User: The target is spermine/spermidine acetyltransferase from Rhodobacterales.

Target sequence: MALLDAALRQLSADLGDAHSAGLDALRAGLTGKIPAAYGLLALEGDLIGAALFGPLFSTVRGAAGVYVSDLWVTEAARGQGLGRTLLSEVARRAGTLWQAEWMMLAVYAHTPASRRFYERLGFEAQPQATQMRLPQPAMRRLKGEDG

Starting nanobody, numbered sequentially along its chain: QVQLVESGGGLVQAGDSLRLSCAASGRTDSIVIVAWFRQAPGKEREFVAAIILISGSTYYADSVRGRFTISKDNAKNTVNLRMNSLKSEDTAIYYCAAITGERGRITIVNVNDAYWGQGTQVTVSS

Advisor: All structures here are predicted, and changes in binding are calculated from them rather than measured.

User: What do A50L and Y59L do in the nanobody's CDR2? A50 has no stable contact, and Y59 grazes target Q10 and D46.

Advisor: Predicted binding is essentially unchanged, so the starting nanobody remains the working design. L50 reaches target L3, while L59 has no lasting partner. A small gain and loss may cancel.

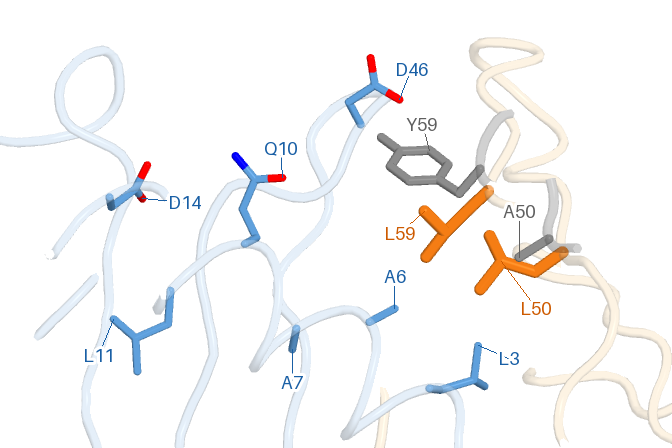
A50L and Y59L near target L3, Q10 and D46, with old side chains gray, new ones orange and target residues blue. Only one of the repeated predictions is pictured each time, with dashes for its possible hydrogen bonds; the discussion ignores those that don't recur across predictions.

User: What about S57H with V109Y? S57 hydrogen-bonds to target D46, and V109 in CDR3 rests against target L41, pairing with its backbone.

Advisor: This variant is predicted to bind more weakly and is dropped. Both hydrogen bonds survive, but Y109 leans onto target L43, which loses its contact with binder V32. The larger ring may crowd that spot.

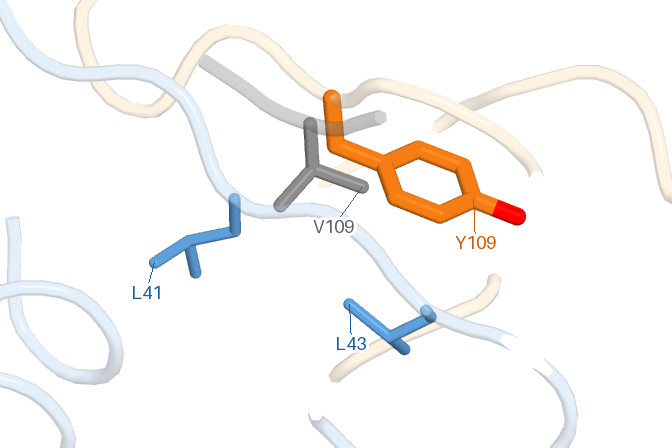
V109Y beside target L41 and L43.

User: And S55T with T100V? S55 touches target D46, while T100 has no steady partner.

Advisor: The calculation favors the pair, and both enter the working design. T55 hydrogen-bonds to target D46 and also touches G45. That closer fit could explain the gain, though V100, still without contacts, may help indirectly.

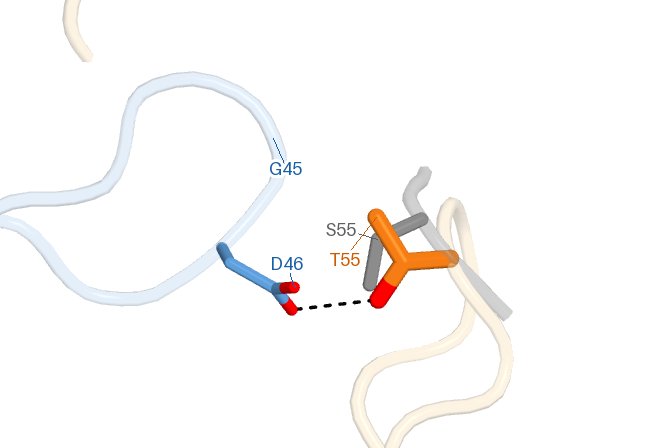
S55T beside target G45 and D46.

User: How do T55V, R105N and I108L fare? T55 bonds to target D46, and R105 to target E44 and Q80. I108 sits among target L40, A42, L86 and E89.

Advisor: They are disfavored, and none is kept. V55 cannot make the hydrogen bond, N105 loses the salt bridge to E44, and L108 retains only A42 and E89. Binder N110 also leaves target L40. Any of these losses could matter.

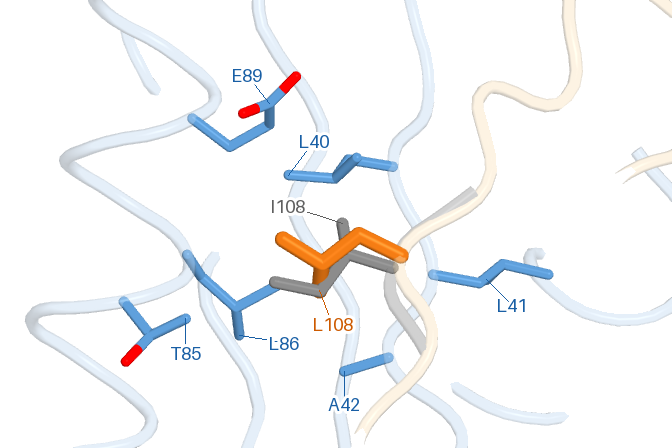
I108L among target L40, A42, L86 and E89.

User: What happens with I106E and D113Y? I106 lies against target E44 and I48, and D113 forms a salt bridge with target R93.

Advisor: Predicted binding is far weaker, so the working design stands. No reliable pose emerges, but placing a negative charge near E44 and removing one near R93 are both plausible costs.

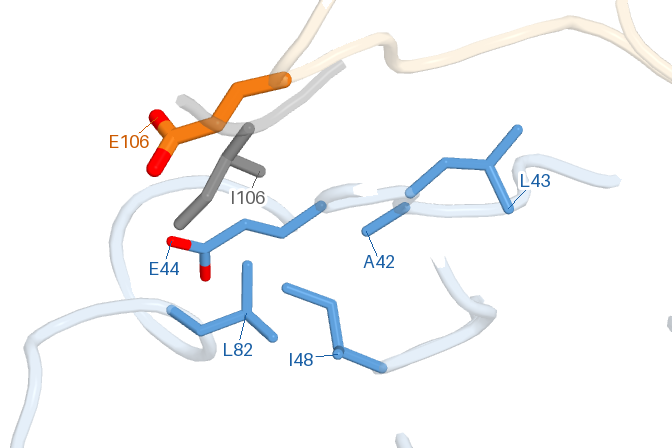
I106E with target E44, I48 and L82.

User: What about N110L and A114N? N110 touches target L40, and A114 makes no regular contact.

Advisor: This variant is predicted to bind more tightly and becomes the working design. L110 nestles against target Y38, L40 and F53, while N114 finds no partner. Leucine probably suits this hydrophobic patch better than an amide does, although the two replacements are not tested separately.

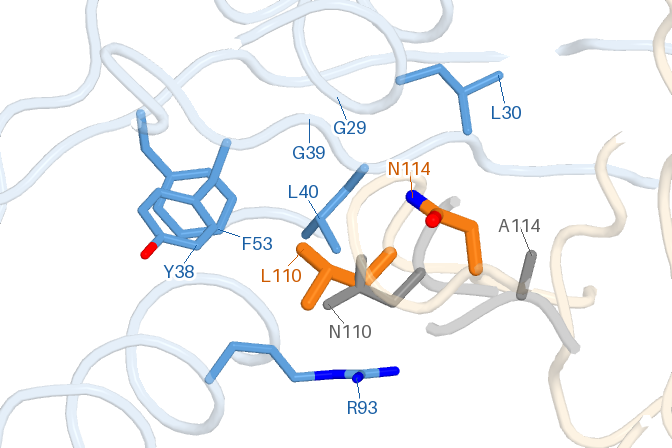
N110L and A114N with target Y38, L40 and F53.

User: And I106Y with N112Y? I106 contacts target E44 and I48. N112 touches target Y38 and hydrogen-bonds to the backbone of A37 and G39.

Advisor: The calculation strongly disfavors them, and both are discarded. The pose is too uncertain to read. The rings may be too bulky, and tyrosine is unlikely to reproduce asparagine's bonds.

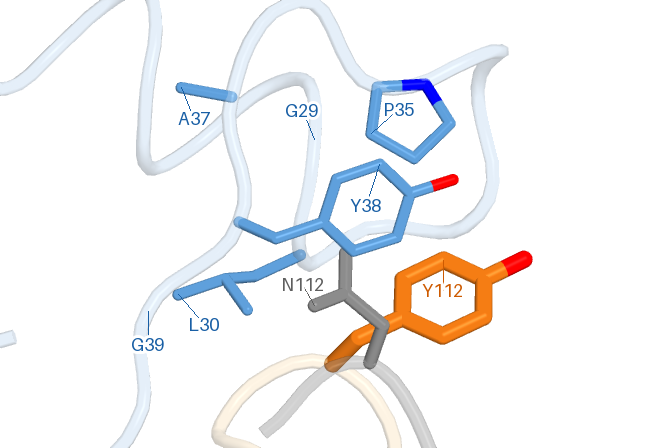
N112Y with target A37, Y38 and G39.

User: What do S57T and V100T do? S57 bonds to target D46, and V100 has no stable contact.

Advisor: They make little difference to predicted binding and are not adopted. T57 keeps the bond, presumably because it keeps a hydroxyl. Restoring T100 adds no contact, and the result hints that V100 contributes little.

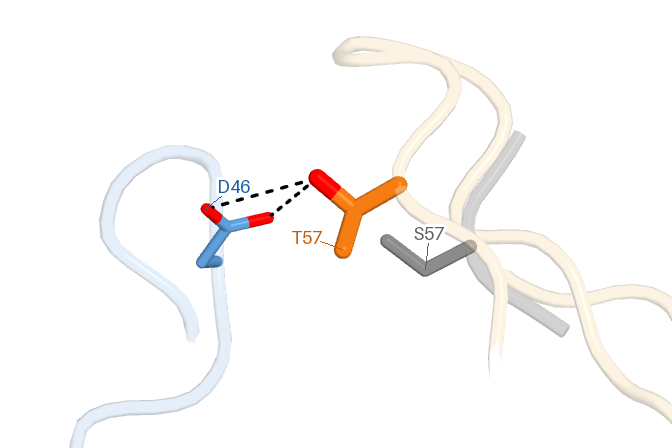
S57T beside target D46.

User: How about L110Q and V111P? L110 covers target Y38, L40 and F53. V111 touches target G39 and L41, with a backbone hydrogen bond to G39.

Advisor: The variant is predicted to bind much more weakly and is set aside. Q110 bonds to target R93 but leaves both aromatic rings. P111 still touches L41, but proline has no backbone NH to offer G39. Both losses probably hurt.

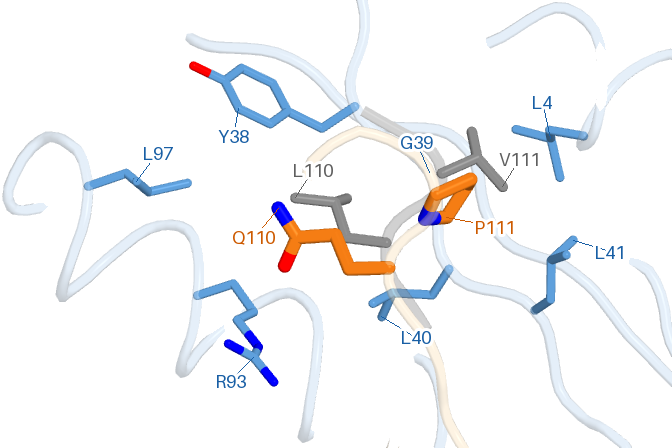
L110Q and V111P with target G39, L40, L41 and R93.

User: What of V32I, Y59T and R105G? V32 in CDR1 brushes target L43, Y59 skims target D46 and L47, and R105 pairs with target E44.

Advisor: Computed binding weakens, so none carries forward. I32 remains marginal, T59 has no steady contact, and binder I33 loses target L43. G105 gives up the salt bridge and may also loosen the loop.

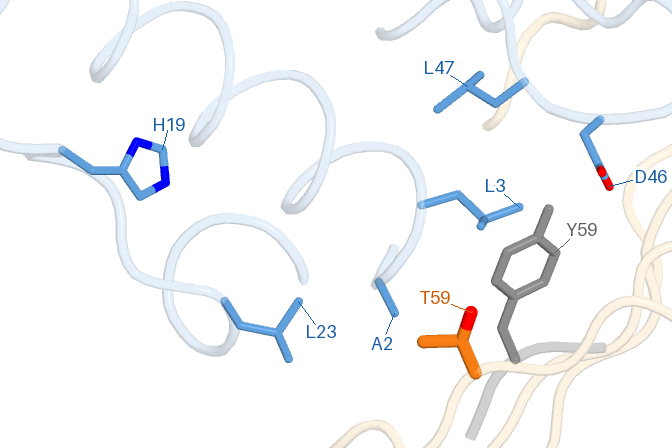
Y59T with target D46 and L47.

User: And A50S with I108R? A50 has no regular partner, while I108 lies against target L40, A42 and E89.

Advisor: This pair is heavily disfavored and is dropped. S50 just reaches target A6, and R108 lands near the like charge of target R92. The pose shifts, and binder I33, I106 and L110 each lose a contact. A long, charged side chain seems ill suited to this largely nonpolar site.

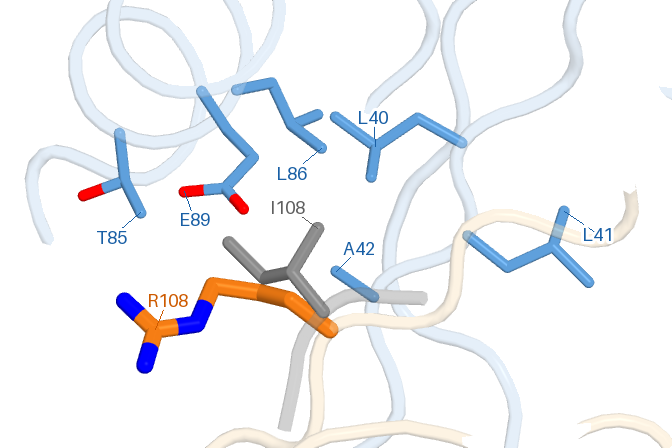
I108R with target L40, A42, L86 and E89.

User: What happens with I54L, T55S and S57T? I54 grazes target G45, T55 touches it, and both T55 and S57 bond to target D46.

Advisor: Predicted binding holds about level, and the working design stays. L54 loses touch, S55 bonds to the G45 backbone, and T57 keeps its bond to D46. This edge apparently accepts either small hydroxyl residue.

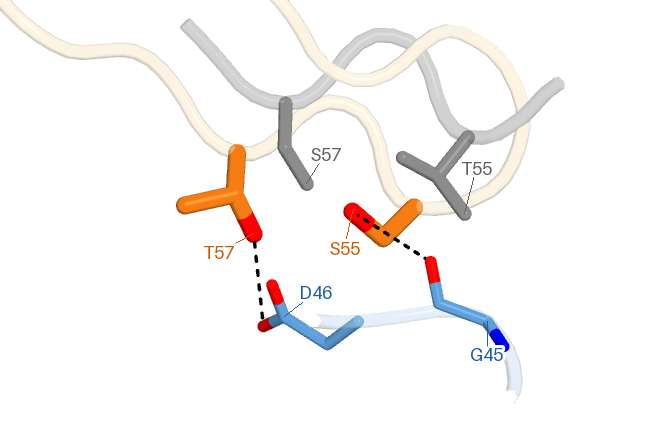
T55S and S57T beside target G45 and D46.

User: How do I106V, V109Y and V111I fare? I106 meets target E44 and I48, while V109 and V111 pair with the backbone of target L41 and G39.

Advisor: Much weaker binding is predicted, so they are rejected. Those contacts all persist, Y109 adds target L43, and I111 adds target M1, so the contacts do not explain the result. V109Y is common to this and an earlier disfavored variant, but is never isolated.

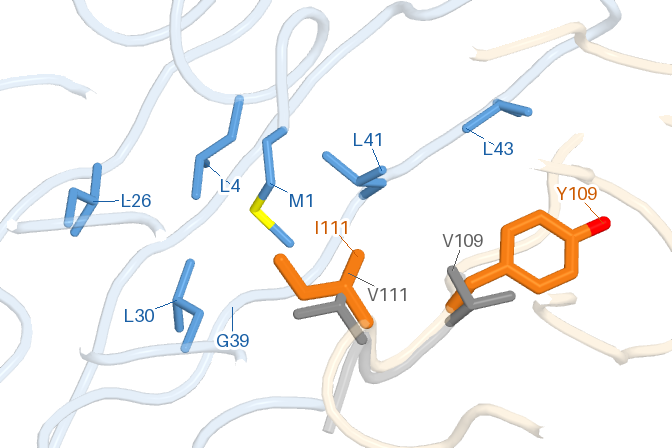
V109Y and V111I with target M1, G39, L41 and L43.

User: What about I99T, R105G and L110Q? I99 has no stable contact, R105 pairs with target E44, and L110 covers target Y38, L40 and F53.

Advisor: The variant is strongly disfavored and is not kept. T99 finds no partner, G105 loses the salt bridge, and Q110 again trades the aromatic rings for target R93. That hydrogen bond appears a poor substitute for hydrophobic burial.

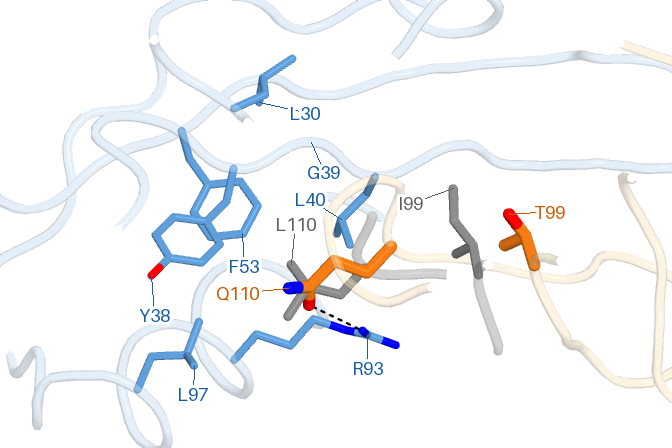
L110Q and I99T with target Y38, L40, F53 and R93.

User: And V111L with N112L? V111 touches target G39 and L41, and N112 bonds to the backbone of target A37 and G39.

Advisor: Predicted binding falls sharply, leaving the working design as it is. L111 keeps its backbone bond and reaches target L4. L112 still touches target Y38 but loses its hydrogen bonds, a likely cost, though extra bulk at 111 may contribute.

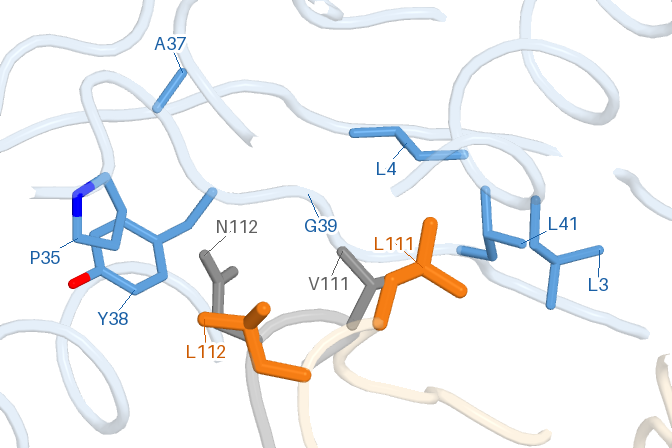
V111L and N112L with target L4, A37, Y38 and G39.

User: What do V32Q, T55S and S57A do? V32 brushes target L43, T55 touches target G45, and T55 and S57 bond to target D46.

Advisor: Together they are predicted to bind more tightly, and all join the working design. Q32 remains marginal, S55 bonds to the G45 backbone, and A57 only skims D46. Binder I52 gains a contact with target L47. CDR2 may settle more snugly despite losing its bonds to D46, but no single replacement can be credited.

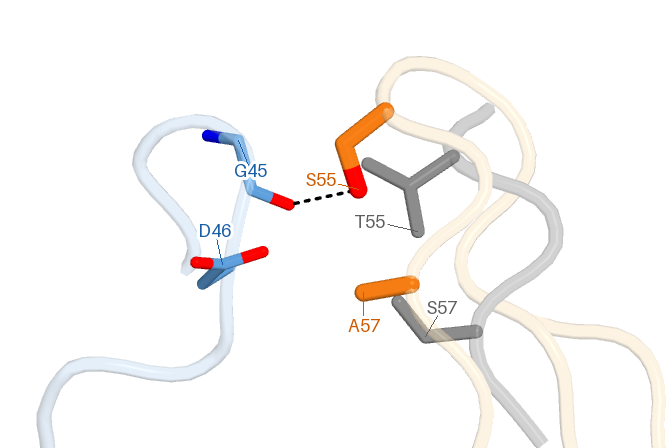
T55S and S57A beside target G45 and D46.

User: Which design comes out best overall?

Advisor: The one carrying V32Q, S57A, T100V, N110L and A114N, with position 55 back to serine. It is predicted to bind far more tightly than the start, with moderate confidence in the modelled interface.

Its sequence: QVQLVESGGGLVQAGDSLRLSCAASGRTDSIQIVAWFRQAPGKEREFVAAIILISGATYYADSVRGRFTISKDNAKNTVNLRMNSLKSEDTAIYYCAAIVGERGRITIVLVNDNYWGQGTQVTVSS

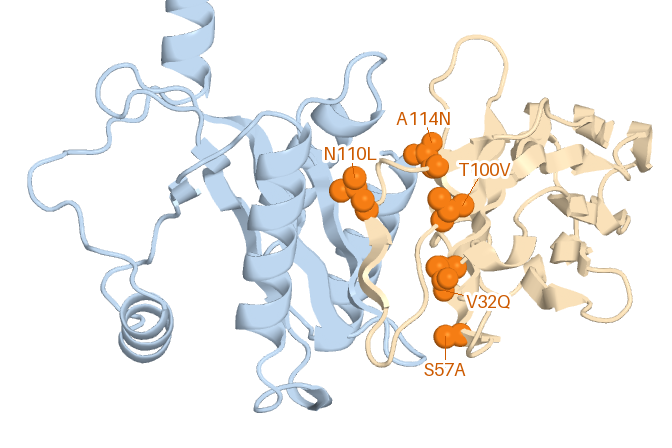
The final complex, with the target pale blue, the binder pale orange and side chains that differ from the start as orange spheres.

User: So what does this target want from a binder?

Advisor: The predictions favor a CDR3 that lies along the target's strand, with binder 107, 109 and 111 bonding to the backbone of target L43, L41 and G39. Around that pairing they favor isoleucine at binder 106 and 108, compact valines at 109 and 111, leucine at 110 against target Y38, L40 and F53, and asparagine at 112 to bond with the target backbone. CDR2 is more tolerant, suiting a small hydroxyl residue at 55 and a small side chain at 57.

Since replacements come in groups, what to avoid is an inference: charge at binder 106 or 108, aromatic bulk at 106, 109 or 112, a polar residue at 110, proline at 111 and leucine at 112. Variants lacking binder R105 or D113 are also disfavored, although neither salt bridge appears in the final predicted interface.